The binder, a nanobody, covers a surface of strands and loops on an H-type lectin domain protein from Burkholderiaceae. This surface offers an exposed strand edge, a patch of aliphatic side chains beside it, and proline-rich loops bearing charged residues. Every structure and effect described here rests on a model's prediction of the interface, and none is measured.

Target sequence: MEQKIIGTHSVGPLKAPSGAPPWRNAPLSVEVPFPAAFSSPPVVIVSTLQDPKWTGPINDTFATTVTRVTKTGFTVHIVRVDTVNPDYVTYGWDQNLQLSYMAEVPA

Starting nanobody: QLQLVESGGGLVQAGGSMRLSCAASGSDDVLQDGWHRQAPGKQRELVAAIADDSTEYDDSVKGRFTISRDNTKNTVYLQMNSLKVEDTAVYYCARIVYRGDTLFIYWGQGTQVTVSS

The predicted pose of the binder on its target:
Amino acid sequence: MEQKIIGTHSVGPLKAPSGAPPWRNAPLSVEVPFPAAFSSPPVVIVSTLQDPKWTGPINDTFATTVTRVTKTGFTVHIVRVDTVNPDYVTYGWDQNLQLSYMAEVPA
Amino acid sequence: QLQLVESGGGLVQAGGSMRLSCAASGSDDVLQDGWHRQAPGKQRELVAAIADDSTEYDDSVKGRFTISRDNTKNTVYLQMNSLKVEDTAVYYCARIVYRGDTLFIYWGQGTQVTVSS
Repeated sequence: MEQKIIGTHSVGPLKAPSGAPPWRNAPLSVEVPFPAAFSSPPVVIVSTLQDPKWTGPINDTFATTVTRVTKTGFTVHIVRVDTVNPDYVTYGWDQNLQLSYMAEVPA
Repeated sequence: QLQLVESGGGLVQAGGSMRLSCAASGSDDVLQDGWHRQAPGKQRELVAAIADDSTEYDDSVKGRFTISRDNTKNTVYLQMNSLKVEDTAVYYCARIVYRGDTLFIYWGQGTQVTVSS
């Protein structure tokens, strides 16, 4: 029965769709399983983490919202927010995006 | 609804070749397909991704692996050539689709690839 987990999770790249309108900035919904089950749904704090191999000129900046937490995992919405003009900038990212998270059942 | 069924894994000698397949069910608006792998004791890492005609590869597999998609069979492939022992991992296919105004990522069950020296 787990009380605290600190972990990472690989998301990967999200290529801008070639046929979709360029201003569309749809969030990506990602399910993240815990390596072990909790006794009850934990509190989750999550952040995006840059690919440690990333060498591109743009670091990419994201907003996240945890949308569901269970004893076995959580769901997070991820959206890129560093675009200045959404009409002319792709919304995807080339890097192998990572997440870092902390999950804990409060005492 | 959307299901991804992987096949083609197994045991192969170093220097050999193997092709993985990922058959998708459903008719979602596909944005991107990809292959990831997870070696024992390591985190899952990107191997290759494809969106329309654009492809991306991890540096460790460039020139050896090729991702492709057959839209008529709704199937994504990973051709792996010049395999090395360090390519040993569970390989997962992933598909990103639109549902309404949200993107969702779906994973296959994984298929074991073991490269023996």

Numbering runs sequentially along each chain and follows no antibody scheme. Each design is made from the current lead, the best design so far, and compared with it.

## Design 1: Position 104

Phenylalanine 104, which lies in the binder's CDR3 loop against target Ser29, is changed to proline. Placed in the starting design, the replacement shifts predicted binding very unfavorably, and no reliable bound arrangement emerges. The neighboring binder residue, Leu103, pairs its backbone with the target strand, and proline, with its constrained ring and missing amide hydrogen, probably distorts this stretch.

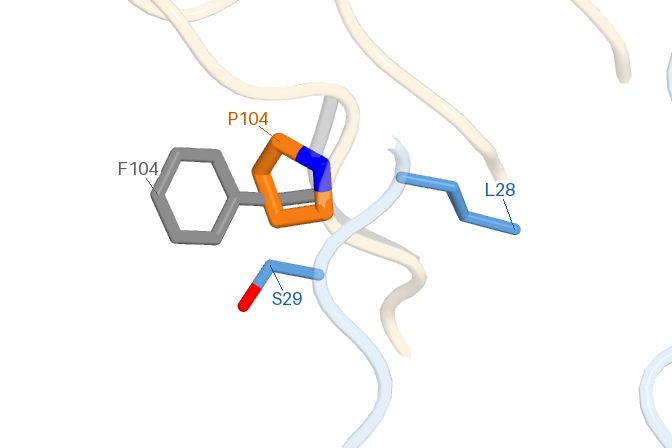
Phenylalanine 104 to proline is laid onto the earlier pose, with the old side chain gray, the new one orange, and target Leu28 and Ser29 blue. The close-ups each come from a single predicted structure, whose polar contacts are dashed; the text follows the consensus of the predictions, so the two can differ.

## Design 2: Positions 96 and 102

Two CDR3 replacements come together, isoleucine 96 to leucine and threonine 102 to arginine. The old residues rest on target Leu14 and Pro27, respectively. The pair leaves the nanobody a much weaker predicted binder, with no dependable placement. Altered branching at 96 or a long cation at 102 could disturb the fit, but their effects cannot be separated.

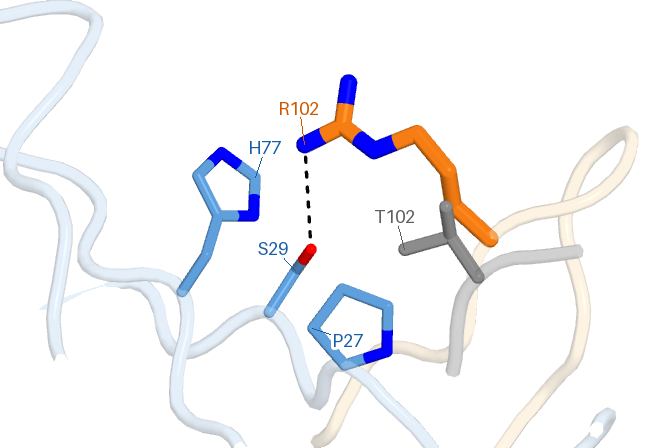
Threonine 102 to arginine is shown with target Pro27, Ser29 and His77.

## Design 3: Position 56

Glutamate 56 to arginine reverses a charge in CDR2. The glutamate forms a salt bridge with target Lys15 but also lies near the like charge of target Asp94. Computed against the current lead, the outcome is flat, and glutamate stays.

Arg56 lies against target Pro13 and engages target Asp94 through a salt bridge and a hydrogen bond to its backbone. With both charges available on this surface, the replacement apparently trades one partner for another.

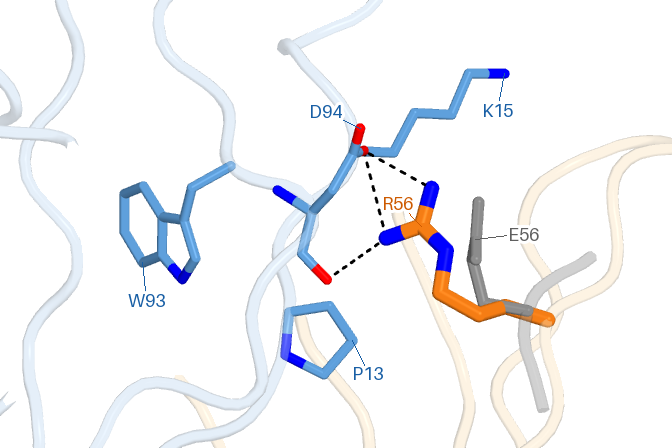
Glutamate 56 to arginine appears among target Pro13, Lys15, Trp93 and Asp94.

## Design 4: Positions 102 and 103

Threonine 102 to serine and leucine 103 to valine shorten adjacent CDR3 side chains. Thr102 meets target Pro27, while Leu103 nestles against target Leu14 and Leu28 and makes backbone hydrogen bonds with Pro27 and Ser29. Given both replacements, the model expects greatly diminished binding and finds no convincing complex. Valine may be too short to reach the target leucines, although serine could share the responsibility.

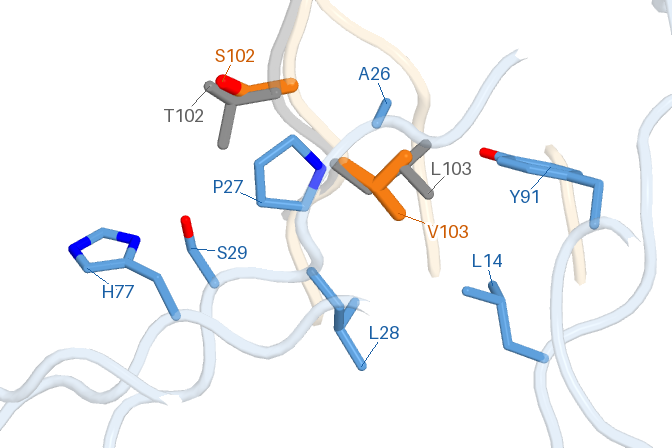
Leucine 103 to valine and threonine 102 to serine are drawn near target Leu14 and Ala26 through Ser29.

## Design 5: Position 103

Leucine 103 to tryptophan, made alone, enlarges the side chain that meets target Leu14 and Leu28. Should the binder carry it, its affinity is predicted to fall. The bound geometry becomes uncertain, so new contacts cannot be assigned. A broad, rigid indole plausibly fits poorly where leucine sits.

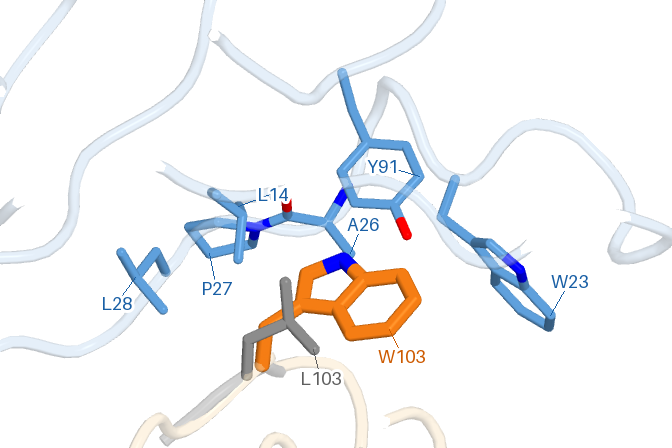
Leucine 103 to tryptophan is shown with target residues including Leu14, Trp23 and Leu28.

## Design 6: Positions 58 and 101

Aspartate 58 to isoleucine in CDR2 accompanies aspartate 101 to alanine in CDR3. The first aspartate only grazes target Lys53, and the second target Ala26 and Pro27. If both replacements are introduced, the predicted verdict is impairment.

Ile58 finds no lasting partner, Ala101 stays peripheral, and binder Tyr98 exchanges its contact with target Arg24 for one with Trp23. Removing two acids may weaken attraction to nearby basic residues, but such faint contacts leave the cause open.

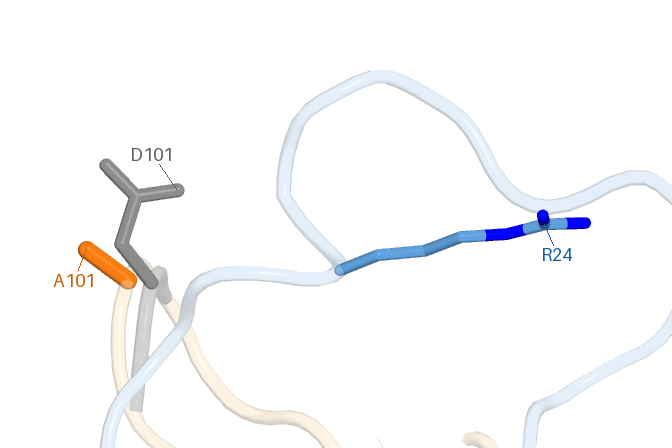
Aspartate 101 to alanine is drawn with target Arg24.

## Design 7: Positions 52 and 98

Aspartate 52 to glycine in CDR2 comes with tyrosine 98 to glutamate in CDR3. Asp52 hydrogen-bonds to target Ser18, and Tyr98 lies against target Arg24 and Ala26. Placed in the current lead, the pair shifts predicted binding favorably, and both are carried forward.

Gly52 just brushes target Pro17 and Ser18, and Glu98 scarcely reaches Arg24, so direct contacts do not explain the gain. An acid near that arginine may help at a distance, or glycine may relax CDR2.

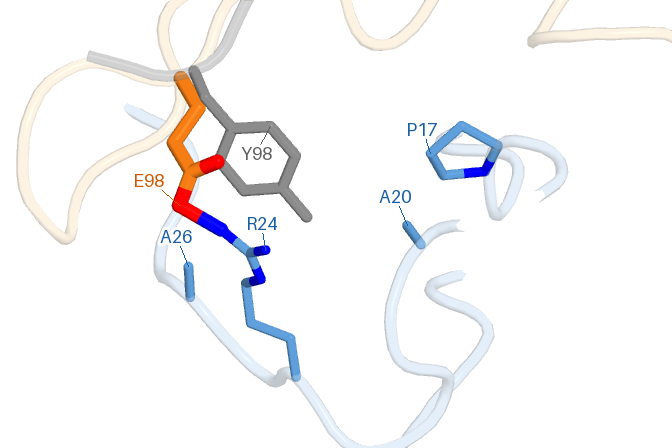
Tyrosine 98 to glutamate appears with target Pro17, Ala20, Arg24 and Ala26.

## Design 8: Position 53

Aspartate 53 to tyrosine alters a CDR2 residue in marginal contact with target Ser18. It leaves the nanobody an equally good predicted binder and is not kept. The ring makes no consistent contact, suggesting a position outside the working interface. Elsewhere, binder Glu56 loses its salt bridge to target Lys15, while the backbone of binder Arg44 gains a hydrogen bond to target Asn96.

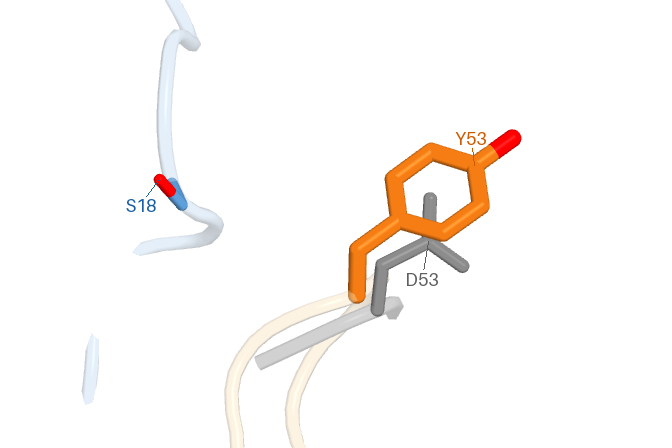
Aspartate 53 to tyrosine is shown with target Ser18.

## Design 9: Positions 32 and 56

Glutamine 32 to tryptophan in CDR1 is combined with glutamate 56 to tryptophan in CDR2. Gln32 hydrogen-bonds to the target backbone at Pro13 and Lys15, and Glu56 pairs with the charge of Lys15. Computed against the current lead, the outcome is strongly negative, with no trustworthy bound structure.

Position 56 has already tolerated arginine, so suspicion falls on the loss of the glutamine's hydrogen bonds. Either bulky ring, however, could crowd this target loop.

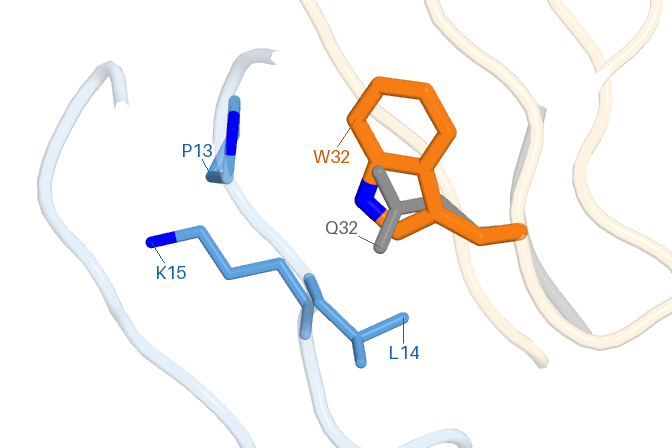
Glutamine 32 to tryptophan is laid onto the earlier pose beside target Pro13, Leu14 and Lys15.

## Design 10: Positions 52 and 102

The replacements are glycine 52 to histidine and threonine 102 to histidine. In the current lead, Gly52 skims target Pro17 and Ser18, and Thr102 skims target Pro27, Ser29 and His77. Given the two histidines, the model expects essentially unaltered binding, and neither is retained. His102 settles against Pro27, while His52 hardly meets Pro17. Both sites seem to have room for a ring without profiting from it.

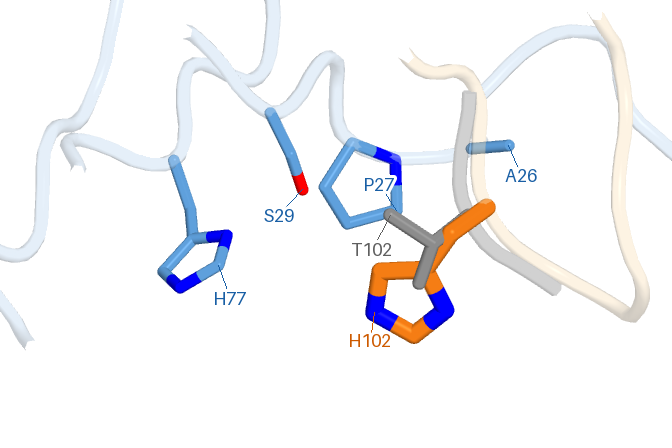
Threonine 102 to histidine is drawn with target Ala26, Pro27, Ser29 and His77.

## Design 11: Positions 31 and 101

Leucine 31 to valine in CDR1 joins aspartate 101 to glycine. Leu31 rests on target Pro17, whereas Asp101 lies at the fringe of target Ala26 and Pro27. Should the binder carry both, its predicted affinity holds steady, so the current lead stands.

Val31 now meets target Trp23, perhaps swapping one nonpolar contact for another. Gly101 remains marginal, which suggests that an acid is not essential there.

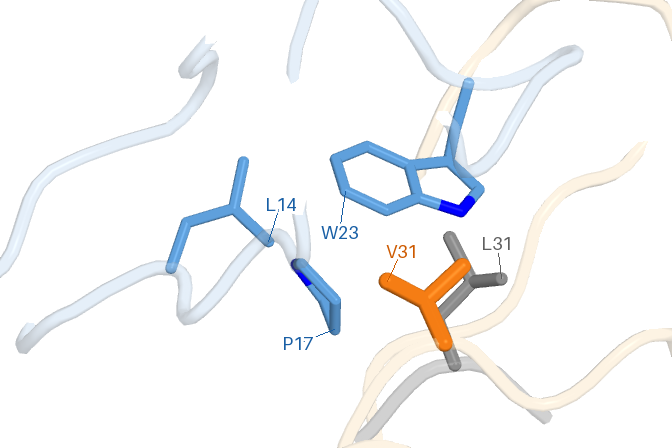
Leucine 31 to valine appears with target Leu14, Pro17 and Trp23.

## Design 12: Positions 101 and 105

Aspartate 101 to glutamate and isoleucine 105 to leucine both lie in CDR3. Asp101 grazes target Ala26 and Pro27, while Ile105 contacts target Val30 and shares a backbone hydrogen bond with Ser29. If the two are introduced, the predicted verdict is a large improvement, and this design becomes the current lead.

Leu105 keeps both interactions and also reaches target Val11, while Glu101 stays at the margin. Moving the branch one carbon outward probably lets leucine fill the space by the two valines. The contacts thus point to position 105, although neither replacement is tested alone.

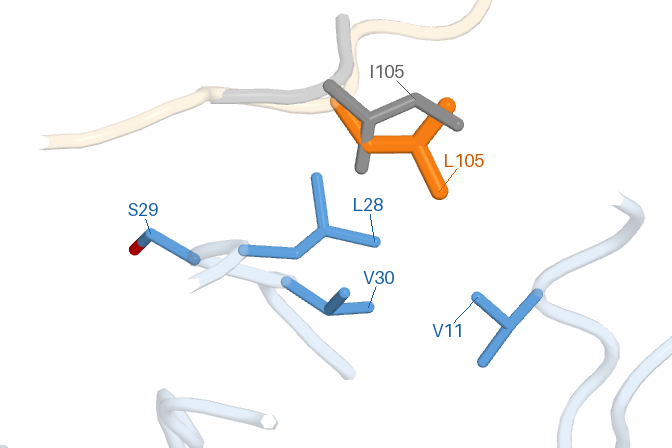
Isoleucine 105 to leucine is shown with target Val11, Leu28, Ser29 and Val30.

## Design 13: Position 51

Alanine 51 to tryptophan enlarges a CDR2 residue that touches target Lys15. Placed in the current lead, it shifts modelled binding favorably and is carried forward. Trp51 covers both Lys15 and the adjacent Ala16. Lysine is nonpolar along much of its length, and the indole likely buries more of this loop than a methyl group can.

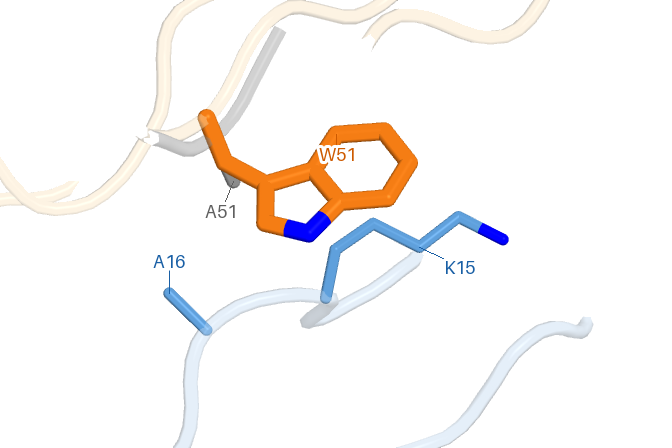
Alanine 51 to tryptophan is drawn beside target Lys15 and Ala16.

## Design 14: Position 104

Phenylalanine 104 to tyrosine adds a hydroxyl to the CDR3 ring lying over target Ser29. The nanobody is predicted to be about as good a binder, and phenylalanine stays. Tyr104 makes the same contact. Unlike proline, tyrosine preserves both the ring and an ordinary backbone, which may be all this position requires.

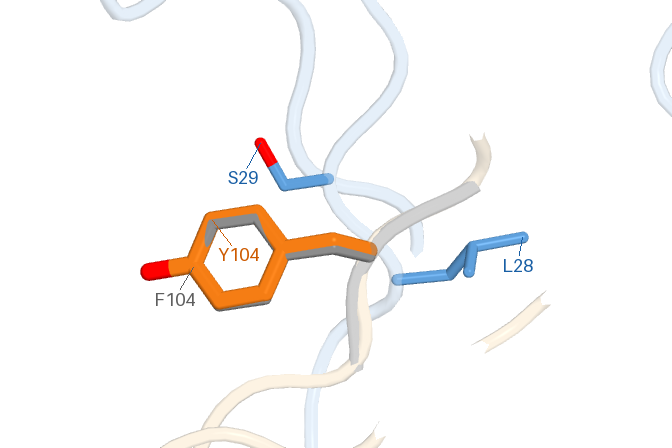
Phenylalanine 104 to tyrosine appears with target Leu28 and Ser29.

## Design 15: Positions 51 and 98

Tryptophan 51 to arginine is paired with glutamate 98 to glutamine. Trp51 covers target Lys15 and Ala16, and in the current lead Glu98 forms a salt bridge with target Arg24. Computed against that lead, the outcome is negative for binding.

Arg51 still touches Lys15 but brings a like charge close to it. Gln98 gives up the salt bridge and only brushes target Pro22 and Trp23. Both replacements make the binder more positive opposite basic residues, and either could account for the loss.

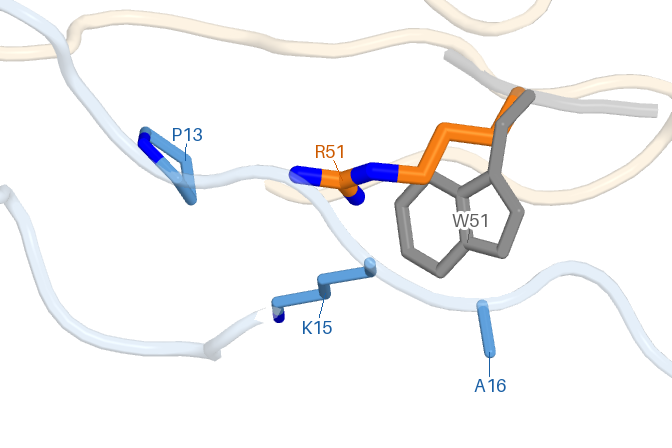
Tryptophan 51 to arginine is shown with target Pro13, Lys15 and Ala16.

## Design 16: Position 103

Leucine 103 to isoleucine reshapes a side chain that now contacts target Leu14, Ala26 and Leu28. Given this replacement, the model expects diminished binding. Ile103 retains the backbone hydrogen bonds and both target leucines but loses Ala26. Since the two isomers are alike in size and hydrophobicity, the position of the branch probably matters.

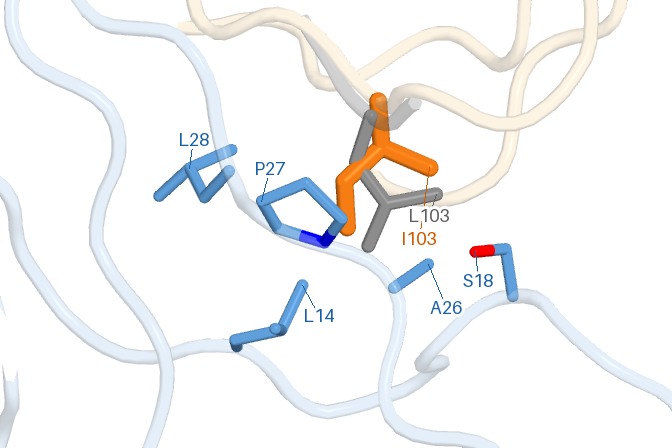
Leucine 103 to isoleucine is drawn with target residues including Leu14, Ala26 and Leu28.

## Design 17: Positions 51 and 101

Tryptophan 51 to aspartate comes with glutamate 101 to tryptophan. Trp51 lies on target Lys15 and Ala16, while Glu101 lightly touches target Arg24, Ala26 and Pro27. Should the binder carry both, its affinity is expected to fall, and neither is kept.

Asp51 contacts target Pro17 instead, and Trp101 remains peripheral. Among other shifts, binder Leu103 loses target Ala26, while binder Leu105 gains target Leu28. Uncovering Lys15 and Ala16 is a plausible cost, though the ring at 101 may contribute.

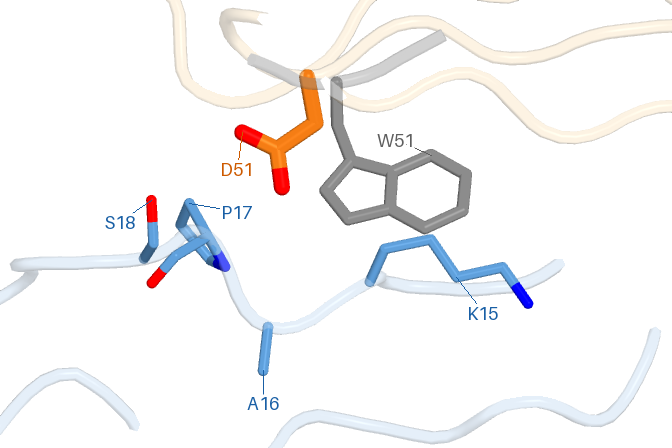
Tryptophan 51 to aspartate appears with target Lys15, Ala16, Pro17 and Ser18.

## The resulting interface

The best design overall is Design 13, predicted to bind far better than the starting nanobody. It carries alanine 51 to tryptophan, aspartate 52 to glycine, tyrosine 98 to glutamate, aspartate 101 to glutamate and isoleucine 105 to leucine.

Final sequence: QLQLVESGGGLVQAGGSMRLSCAASGSDDVLQDGWHRQAPGKQRELVAAIWGDSTEYDDSVKGRFTISRDNTKNTVYLQMNSLKVEDTAVYYCARIVERGETLFLYWGQGTQVTVSS

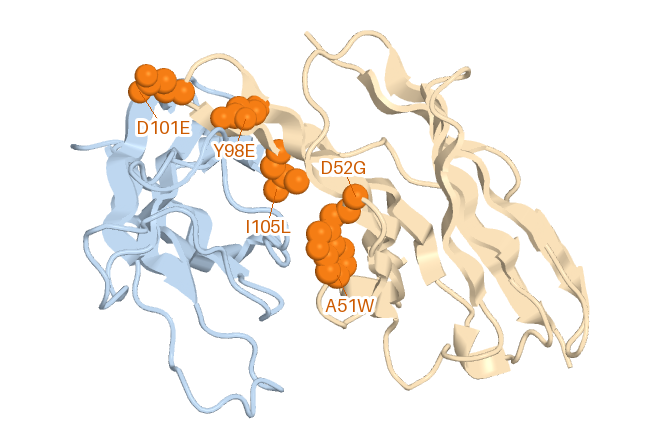
The whole final complex shows the target in pale blue and the binder in pale orange, with side chains that differ from the start as orange spheres.

The predictions favor a CDR3 that pairs its backbone with target Pro27 and Ser29 and lays well-shaped aliphatic side chains on the neighboring patch. Leucine is the preferred residue tried at binder position 103, against target Leu14, Ala26 and Leu28. It also appears to suit position 105, against target Val11 and Val30. Binder Ile96 adds to this packing, and position 104 accepts phenylalanine or tyrosine.

Along the target loops, the favored binder keeps Gln32 for hydrogen bonds to the backbone and places tryptophan at 51 over target Lys15 and Ala16. Its Glu98 and Glu56 pair with target Arg24 and Lys15, although arginine serves about equally at 56. Binder positions 52, 53 and 101 make little direct contact.

The predictions argue against proline at 104 and against tryptophan or isoleucine at 103. Less certainly, because the evidence comes from paired replacements, they also discourage shortening Leu103, altering Ile96, putting bulky rings at 32 and 56, placing either charge at 51, and neutralizing Glu98.